Client: The target is the bacterial Killer protein: MIKSFRHKGLRVFFETSSTRGINAAHAPRLKRQLFALDEAKIPTDMDIPGYHLHELKGDLAGHWSIRVSGNWRMTFRFDGEDAELIDYQDYH

The starting antibody Fv, with heavy (HC) and light (LC) chains each numbered sequentially, is: VH: QVQLQQSGPRLVRPSQTLSLTCAISGDSITNEAAEWSWIRQSPSRGLEWLGRTLYEDEFVNDYAVSVKSRITVNPDTSRNQFTLQLNSVTPEDTALYYCARIYNTLNSPYGPFDYWGQGTLVTVSS VL: QSALTQPASVSGSPGQSITISCTGTSSDGRYANRVSWYQQHPDKAPKVLLYEASKRPSGVSSRFSGSKSGNTASLTISGLQAEDQADYHCSSSLLRRYTVFGGGTKLTVL

Folding the sequences together gives this model.
């Protein structure tokens, strides 16, 4: 279950469907990814075709990344069966 | 209004490839809110989901474990259609084949199969 | 993969209510939240009745309702009519990877 967000606009989108704080072109995909993440119990539940799930290293060790579109990524970590610190950003 | 029109041969010999086409009108195969599936139905197995394609920045596919080694679903954006290829068929693949759309909304991420093709009865026999 | 279990057949008289169950395994406890129900008359494609356990698309009669308890989703048909005689199917999905169907239930209206 999702417990916290780093990205405020993504949190508002998850809670209200308002696209004001996100790229509106990503809205259908972000909603599907967030619903999958809310139902996931372990990180590998997000190993879905097209998501390109991988574990991050260094300062973000224990966090995971999935591809939203192009260079945009959603990142998160798990504490038990809960997903937390959900972030969404454009990587170069 | 969305409409799914199926085409393809109704008789296939054992060991050959079953090939069916689903043409889409009233929607786009690149609609990211949609998922495009093949489903078959037989008296012995009922409805059986075979696989799907969907577009999320690229086309991605998922296949049922029971057919994963033999199935390909091919999207075609220029013709707004998708095809089923099922290799190495046996009489066990005799069934009524459907294509169908799932449409998901921002508030309903687990939408149903809301539009179905007309169905194609494919017989696999010598 | 988990199967969805439906009764093979159910019957009822006009005006009665009947219920058809769709049960997954305990590891599939989330399947009930994603269940869709379809009605299929002979020689016709399935038609959606319900999705996400209890949501009803526009144009579907309120005589069709859905519920869930634990790992079981249920379709209830109230005010049973002769045209309700058909096959009924449930389906569910997991993380957008797989769709599974129940074995189907034949409803006979006496």
């Amino acid at each position: 279950m999702i417990k916290s967000f780093r990205h405020k606009g993504l949190r508002v989108f998850f809670e209200t469907s308002s696209t004001r704080g996100i790229n509106a072109a990503h809205a259908p995909r972000l909603k599907r990814q967030l619903f999958a993440l809310d139902e996931a119990k372990i990180p590998t539940d997000m190993d879905i075709p097209g998501y390109h799930l991988h574990e991050l290293k260094g300062d973000l060790a224990g966090h995971w990344s999935i591809r939203v579109s192009g260079n945009w990524r959603m990142t998160f970590r798990f504490d038990g069966e809960d997903a937390e610190l959900i972030d969404y950003q454009d990587y170069h | 209004q969305v409409q799914l029109q199926q085409s393809g041969p109704r008789l296939v010999r054992p060991s050959q490839t079953l090939s069916l086409t689903c043409a889409i009108s009233g929607d786009s195969i690149t609609n990211e809110a949609a998922e495009w599936s093949w489903i078959r139905q037989s008296p012995s197995r009922g409805l059986e989901w075979l696989g799907r394609t969907l577009y999320e920045d690229e086309f991605v596919n998922d296949y049922a474990v029971s057919v994963k080694s033999r199935i390909t679903v091919n999207p075609d954006t220029s013709r707004n259609q998708f095809t089923l290829q099922l290799n190495s068929v046996t009489p066990e693949d005799t069934a009524l084949y459907y294509c169908a759309r799932i449409y998901n909304t921002l508030n309903s991420p687990y939408g149903p199969f809301d539009y179905w093709g007309q169905g194609t009865l494919v017989t696999v026999s010598s | 993969q988990s199967a969805l279990t439906q009764p093979a057949s159910v019957s009822g008289s006009p005006g009665q209510s009947i219920t058809i169950s769709c049960t997954g395994t305990s590891s599939d406890g989330r399947y009930a939240n994603r269940v869709s129900w379809y009605q299929q008359h002979p020689d016709k494609a399935p038609k959606v009745l319900l999705y996400e356990a209890s949501k009803r698309p526009s144009g579907v009669s309120s005589r069709f309702s859905g519920s869930k308890s634990g790992n079981t989703a249920s379709l209830t048909i109230s005010g049973l009519q002769a045209e309700d005689q058909a096959d009924y199917h449930c389906s569910s999905s997991l993380l957008r990877r797989y769709t599974v169907f129940g074995g189907g239930t034949k409803l006979t209206v006496l």

Consultant: All structures and outcomes here come from comparing computed predictions, not from measurements.

Client: Predict the consequence of HC L106K with LC R30L for target engagement.

Consultant: Probably far weaker engagement, so the starting design remains the incumbent. HC Leu106 nestles against target Phe13, Ala27 and Lys31, while LC Arg30 hydrogen-bonds to the backbone of target Glu39. The variant has no reliable pose. Lysine may be unwelcome on a greasy patch beside another lysine, and leucine cannot supply arginine's side-chain bond.

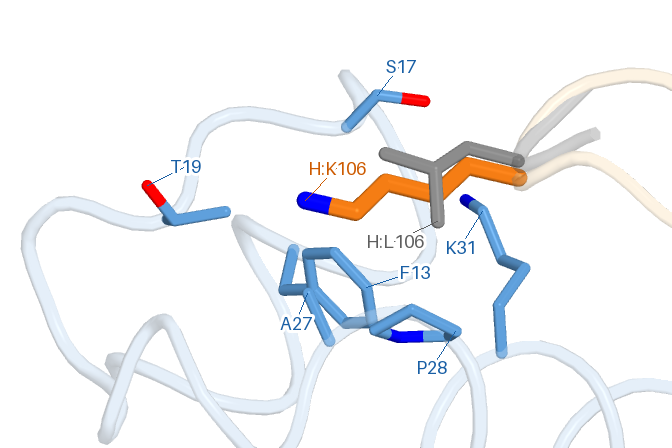
HC L106K overlaid on the earlier pose, old side chain gray and new orange, with target residues including Phe13, Ala27 and Lys31 in blue. Each close-up shows one of several predicted models, with close polar atoms joined by dashes; the discussion ignores those that don't recur across predictions.

Client: Does the HC L106Y variant hold on to the target more tightly?

Consultant: Seemingly not; its predicted grip loosens greatly, and the incumbent stays. No trustworthy pose emerges, but this lone replacement shows that the position matters. The patch around target Phe13 and Ala27 apparently suits leucine better than a larger ring with a polar tip.

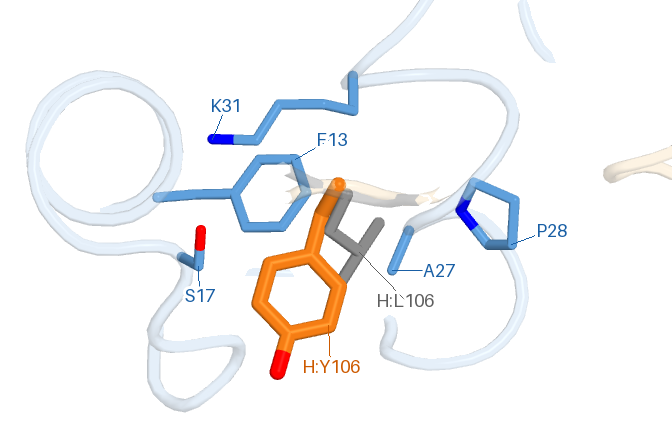
HC L106Y overlaid on the earlier pose, near target Phe13, Ala27 and Lys31.

Client: Is LC L95E with LC R96K likely to make the binder stickier toward the target?

Consultant: No, predicted binding is about unchanged, and neither is kept. LC Leu95 only grazes target Ala36 and Ile48, and LC Arg96 rests against the similarly charged target Arg32. Neither new residue makes a lasting contact, so lost packing may be offset by reduced repulsion.

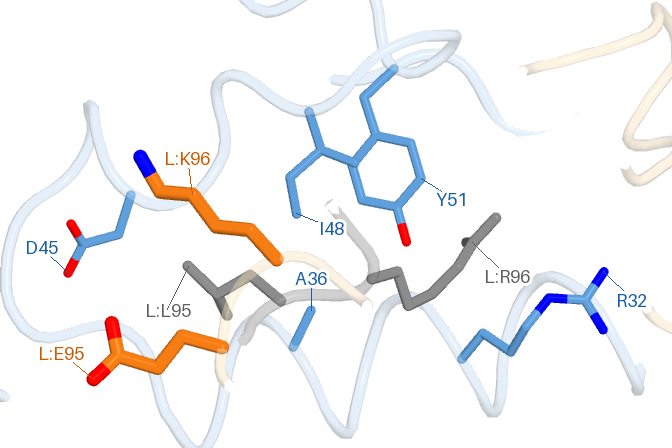
LC L95E and R96K with target Arg32, Ala36, Asp45 and Ile48.

Client: What should HC E58R with LC R97N do to engagement?

Consultant: It is expected to be much weaker, so both are dropped. HC Glu58 lies at the edge of target Gly50, His52 and Arg67, and LC Arg97 lies against target Ile48 and Pro49. Without a dependable pose, I can only infer that the new arginine repels target Arg67, or that asparagine is too short to preserve the packing.

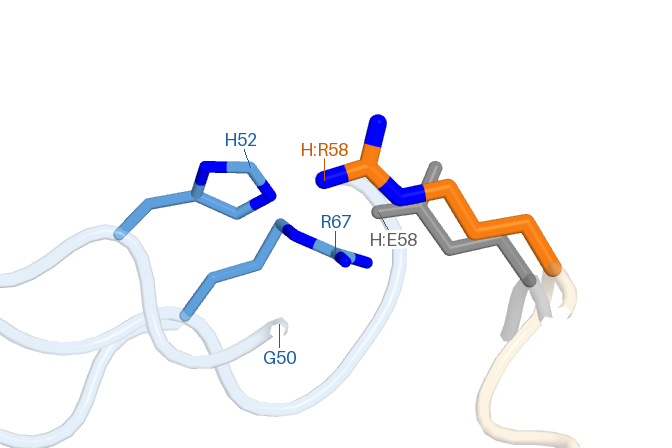
HC E58R overlaid on the earlier pose, near target Gly50, His52 and Arg67.

Client: Does the variant with HC D57R and HC Y110D hold on more tightly?

Consultant: Seemingly not; its modelled grip is far looser, and the incumbent stands. HC Asp57 forms a salt bridge with target Arg67 and bonds to the backbone of target Gly70, while HC Tyr110 hydrogen-bonds to target Glu39. The variant cannot be placed with confidence. Each replacement would put like charges together, so either could be responsible.

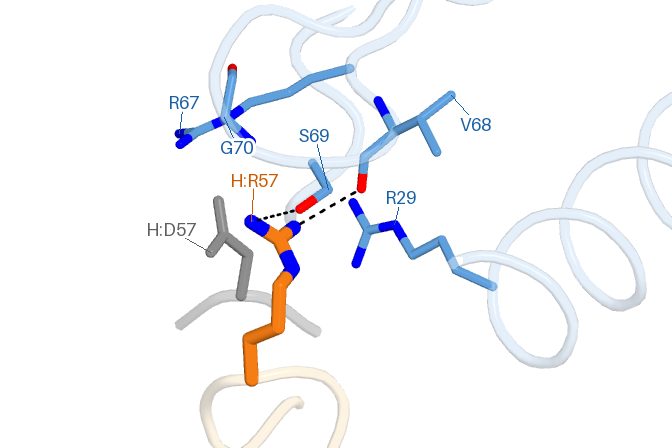
HC D57R with target Arg29, Arg67 and Gly70.

Client: Is HC N104D likely to make the binder stickier?

Consultant: Yes, it is predicted to be stickier and becomes the incumbent. Both asparagine and aspartate merely brush target Arg32, and the bond from HC Tyr110 to target Glu39 disappears, so direct contacts do not explain the gain. A negative charge in CDR-H3 may complement this positive region from a distance.

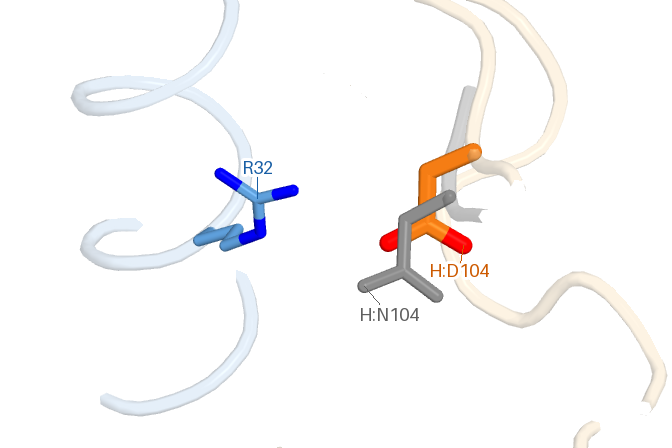
HC N104D with target Arg32.

Client: Predict the consequence of HC E32D with LC L94Y for engagement.

Consultant: Stronger engagement is predicted, and both carry forward. The shorter HC Asp32 keeps a backbone hydrogen bond to target Arg32 but gives up glutamate's salt bridge with target Arg29. LC position 94 only skims target Glu39 before and after, while HC Tyr110 regains its bond to that residue. That recovery may help, but neither replacement can be credited separately.

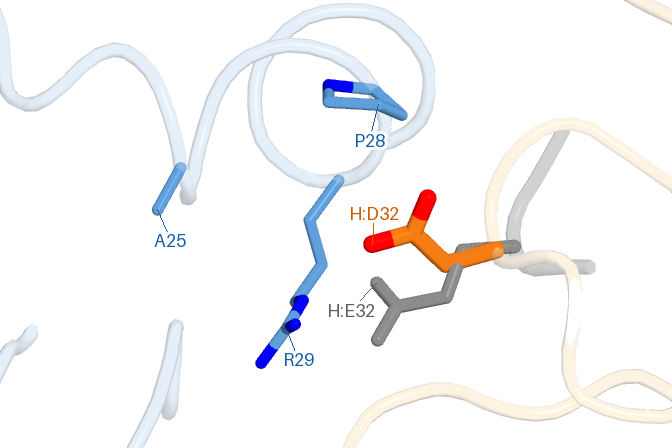
HC E32D with target Ala25, Pro28 and Arg29.

Client: Do HC V60P and HC N107Q tighten the hold?

Consultant: Seemingly not; the computed grip stays similar, so the incumbent remains. HC Pro60 extends valine's contact with target Pro49 to Gly50, while HC Gln107 loses asparagine's hydrogen bond to target Ser17. Elsewhere, some packing shifts and HC Glu35 loses its salt bridge with target Arg32. Gains and losses may roughly cancel.

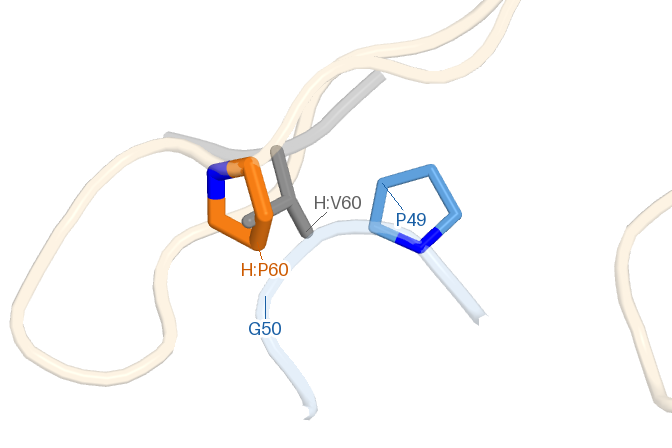
HC V60P with target Pro49 and Gly50.

Client: Are LC R30M and LC R96Q likely to make it stickier?

Consultant: No, it is predicted to be far less sticky, and the pair is set aside. In the incumbent, LC Arg30 touches target Met1 and holds target Asp38 through a salt bridge and a bond to its backbone. Methionine can form neither polar link. LC Gln96 keeps arginine's packing against target Phe35 and Ala36 and meets target Arg32 without repulsion, so losing LC Arg30 looks the likelier cause.

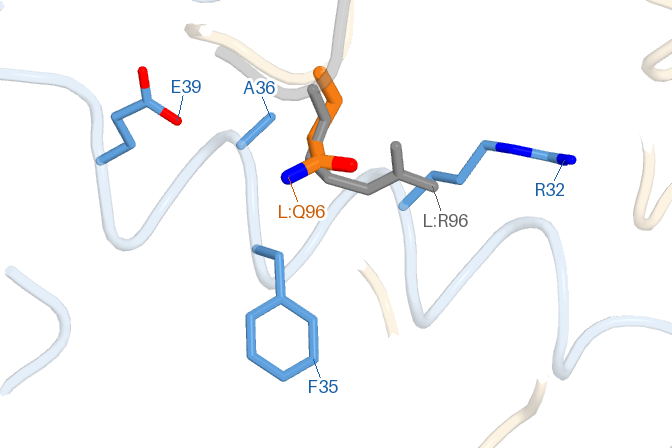
LC R96Q with target Arg32, Phe35 and Ala36.

Client: How should LC D28E affect engagement?

Consultant: Essentially no change is predicted, and it is not adopted. Neither acidic side chain contacts the target consistently. LC Arg30 slips off target Met1, apparently at little cost.

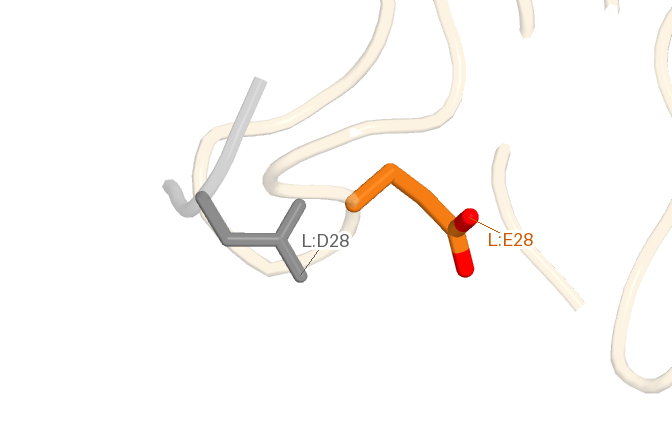
LC D28E, with the old binder overlaid on the new pose and no target residue close enough to draw.

Client: Does the variant with HC N107S and LC R96Q hold on more tightly?

Consultant: Seemingly yes; its predicted grip tightens, making it the incumbent. LC Gln96 lies against target Arg32, Phe35 and Ala36 without arginine's positive charge, and HC Asp104 gains a salt bridge with target Lys31. HC Ser107 loses the hydrogen bond to target Ser17, as HC Tyr110 does to target Glu39. Charge relief plausibly outweighs those losses, though neither replacement is isolated. Glutamine's presence here also strengthens the suspicion against LC R30M.

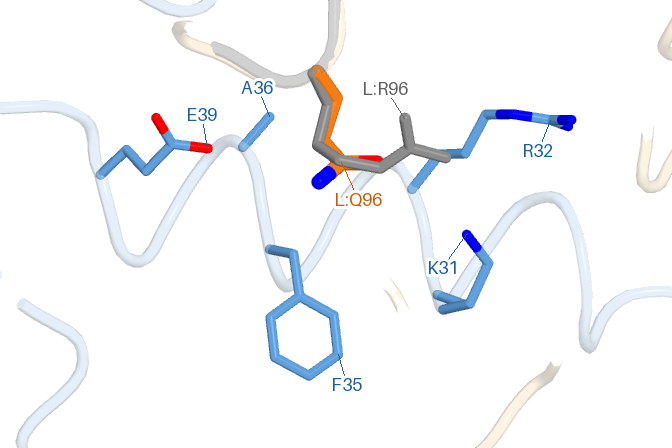
LC R96Q with target Lys31, Arg32, Phe35 and Ala36.

Client: Is HC T105W with HC P109S likely to add stickiness?

Consultant: No, expect it to be much less sticky; neither is retained. HC Pro109 sits against target Lys31 and Phe35, whereas serine offers only a backbone bond to that lysine. HC Thr105 scarcely reaches target Lys31, and tryptophan finds no stable partner. HC Leu106 also leaves target Phe13, and LC Arg30 loses its salt bridge, suggesting that an altered CDR-H3 unsettles the wider fit.

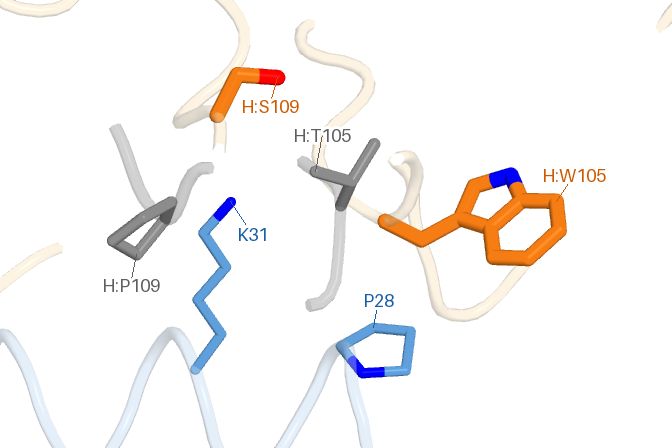
HC T105W and P109S near target Pro28 and Lys31, with the old binder overlaid on the new pose.

Client: Predict the consequence of HC L106Y with LC Q96Y for engagement.

Consultant: The prediction is weaker engagement, so the incumbent stays. HC Tyr106 covers leucine's patch and bonds to the backbone of target Ala27, but lacks leucine's backbone bond to target Ser17. LC Tyr96 touches the same residues as glutamine. Meanwhile, HC Asp104 loses its bridge to target Lys31, and HC Tyr110 leaves target Phe35. The larger rings may fit at their neighbours' expense.

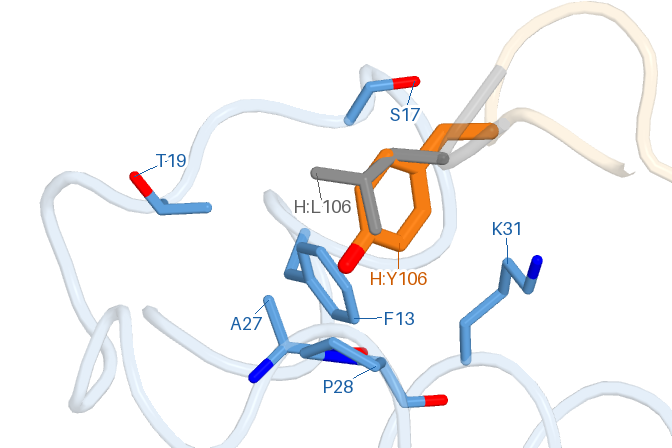
HC L106Y with target Phe13, Ser17, Ala27 and Lys31.

Client: Do LC R30T and LC L95Y give a tighter hold?

Consultant: Seemingly not; the modelled grip loosens sharply, and both are discarded. LC Thr30 loses arginine's contacts with target Met1 and Asp38. LC Leu95 by now lies against target Glu39, Ala40 and Asp45, with a backbone bond to Glu39; tyrosine meets target Ala36 and Glu39 without that bond. Polar contacts form elsewhere, but HC Leu106 leaves target Phe13 and Ala27. Either replacement could contribute.

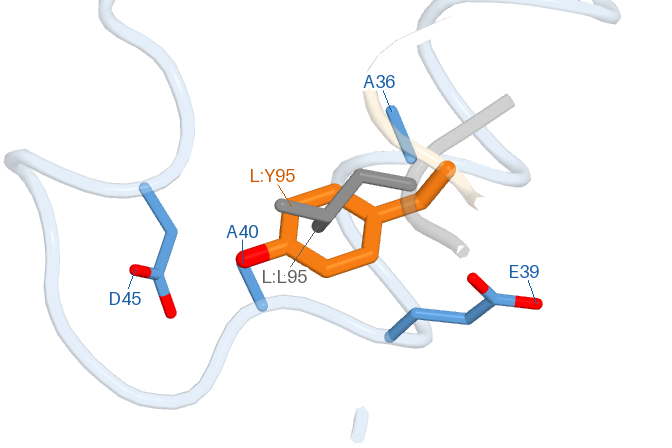
LC L95Y with target Ala36, Glu39, Ala40 and Asp45.

Client: Are HC E35R and LC R30S likely to make the binder stickier?

Consultant: No, it is computed to be less sticky, leaving the incumbent in place. HC Glu35 pairs with target Arg32, and LC Arg30 with target Asp38, but neither successor maintains a contact. New interactions, including a bridge from LC Asp28 to target Lys41, seem insufficient compensation.

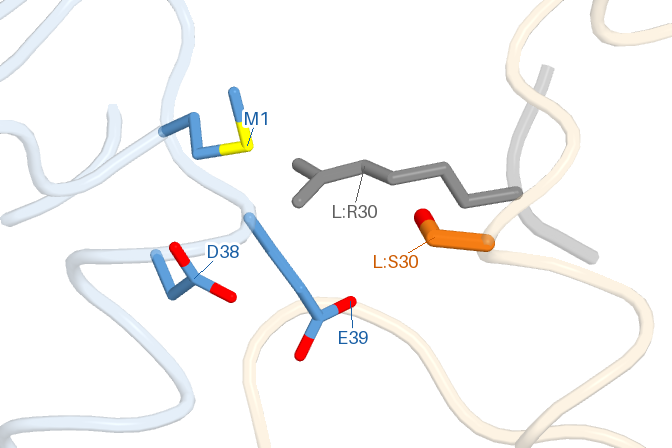
LC R30S with target Met1, Asp38 and Glu39.

Client: What do HC L54I and HC E56R mean for engagement?

Consultant: Far weaker engagement is predicted, so neither is kept. HC Leu54 rests against target Arg32, a contact the differently branched isoleucine loses. HC Glu56 bridges target Arg29 and Arg32, whereas arginine puts a positive charge beside both. Other HC acids pick up bridges to these arginines, yet repulsion and lost packing plausibly dominate.

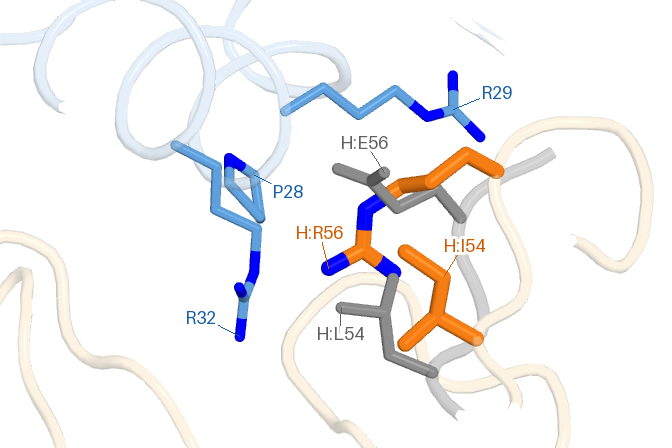
HC L54I and E56R with target Pro28, Arg29 and Arg32.

Client: Which design is best overall?

Consultant: The incumbent carrying HC E32D, N104D and N107S with LC L94Y and R96Q. Its interface is confidently modelled, and its predicted binding is far better than the starting design's. Its sequence is: VH: QVQLQQSGPRLVRPSQTLSLTCAISGDSITNDAAEWSWIRQSPSRGLEWLGRTLYEDEFVNDYAVSVKSRITVNPDTSRNQFTLQLNSVTPEDTALYYCARIYDTLSSPYGPFDYWGQGTLVTVSS VL: QSALTQPASVSGSPGQSITISCTGTSSDGRYANRVSWYQQHPDKAPKVLLYEASKRPSGVSSRFSGSKSGNTASLTISGLQAEDQADYHCSSSYLQRYTVFGGGTKLTVL

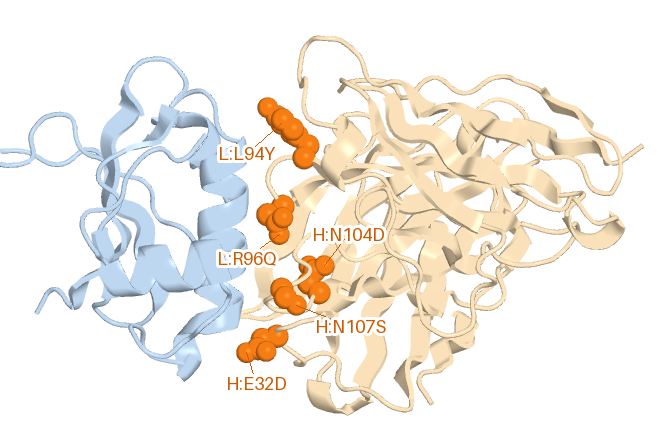
The final complex, target pale blue and binder pale orange, with side chains that differ from the start as orange spheres.

Client: What does this target want from a binder?

Consultant: The predictions favor acidic side chains facing its basic ones: HC Glu35 and Glu56 at target Arg32, HC Glu56 also at target Arg29, HC Asp57 at target Arg67, and HC Asp104 at target Lys31. Only HC N104D shows a benefit on its own. The target's acidic Asp38 and Glu39 call for the opposite charge, supplied by LC Arg30 and Arg34.

For packing, they favor compact nonpolar residues: HC Leu106 on target Phe13 and Ala27, HC Pro109 on target Lys31 and Phe35, and HC Leu54 on target Arg32. HC Tyr110 and neutral LC Gln96 also cover target Phe35, while the long LC Arg97 reaches target Ile48.

They argue against turning the HC acids into arginine, giving up LC Arg30, or putting tyrosine at HC position 106. The first two warnings rest on paired replacements, so each position's share remains uncertain.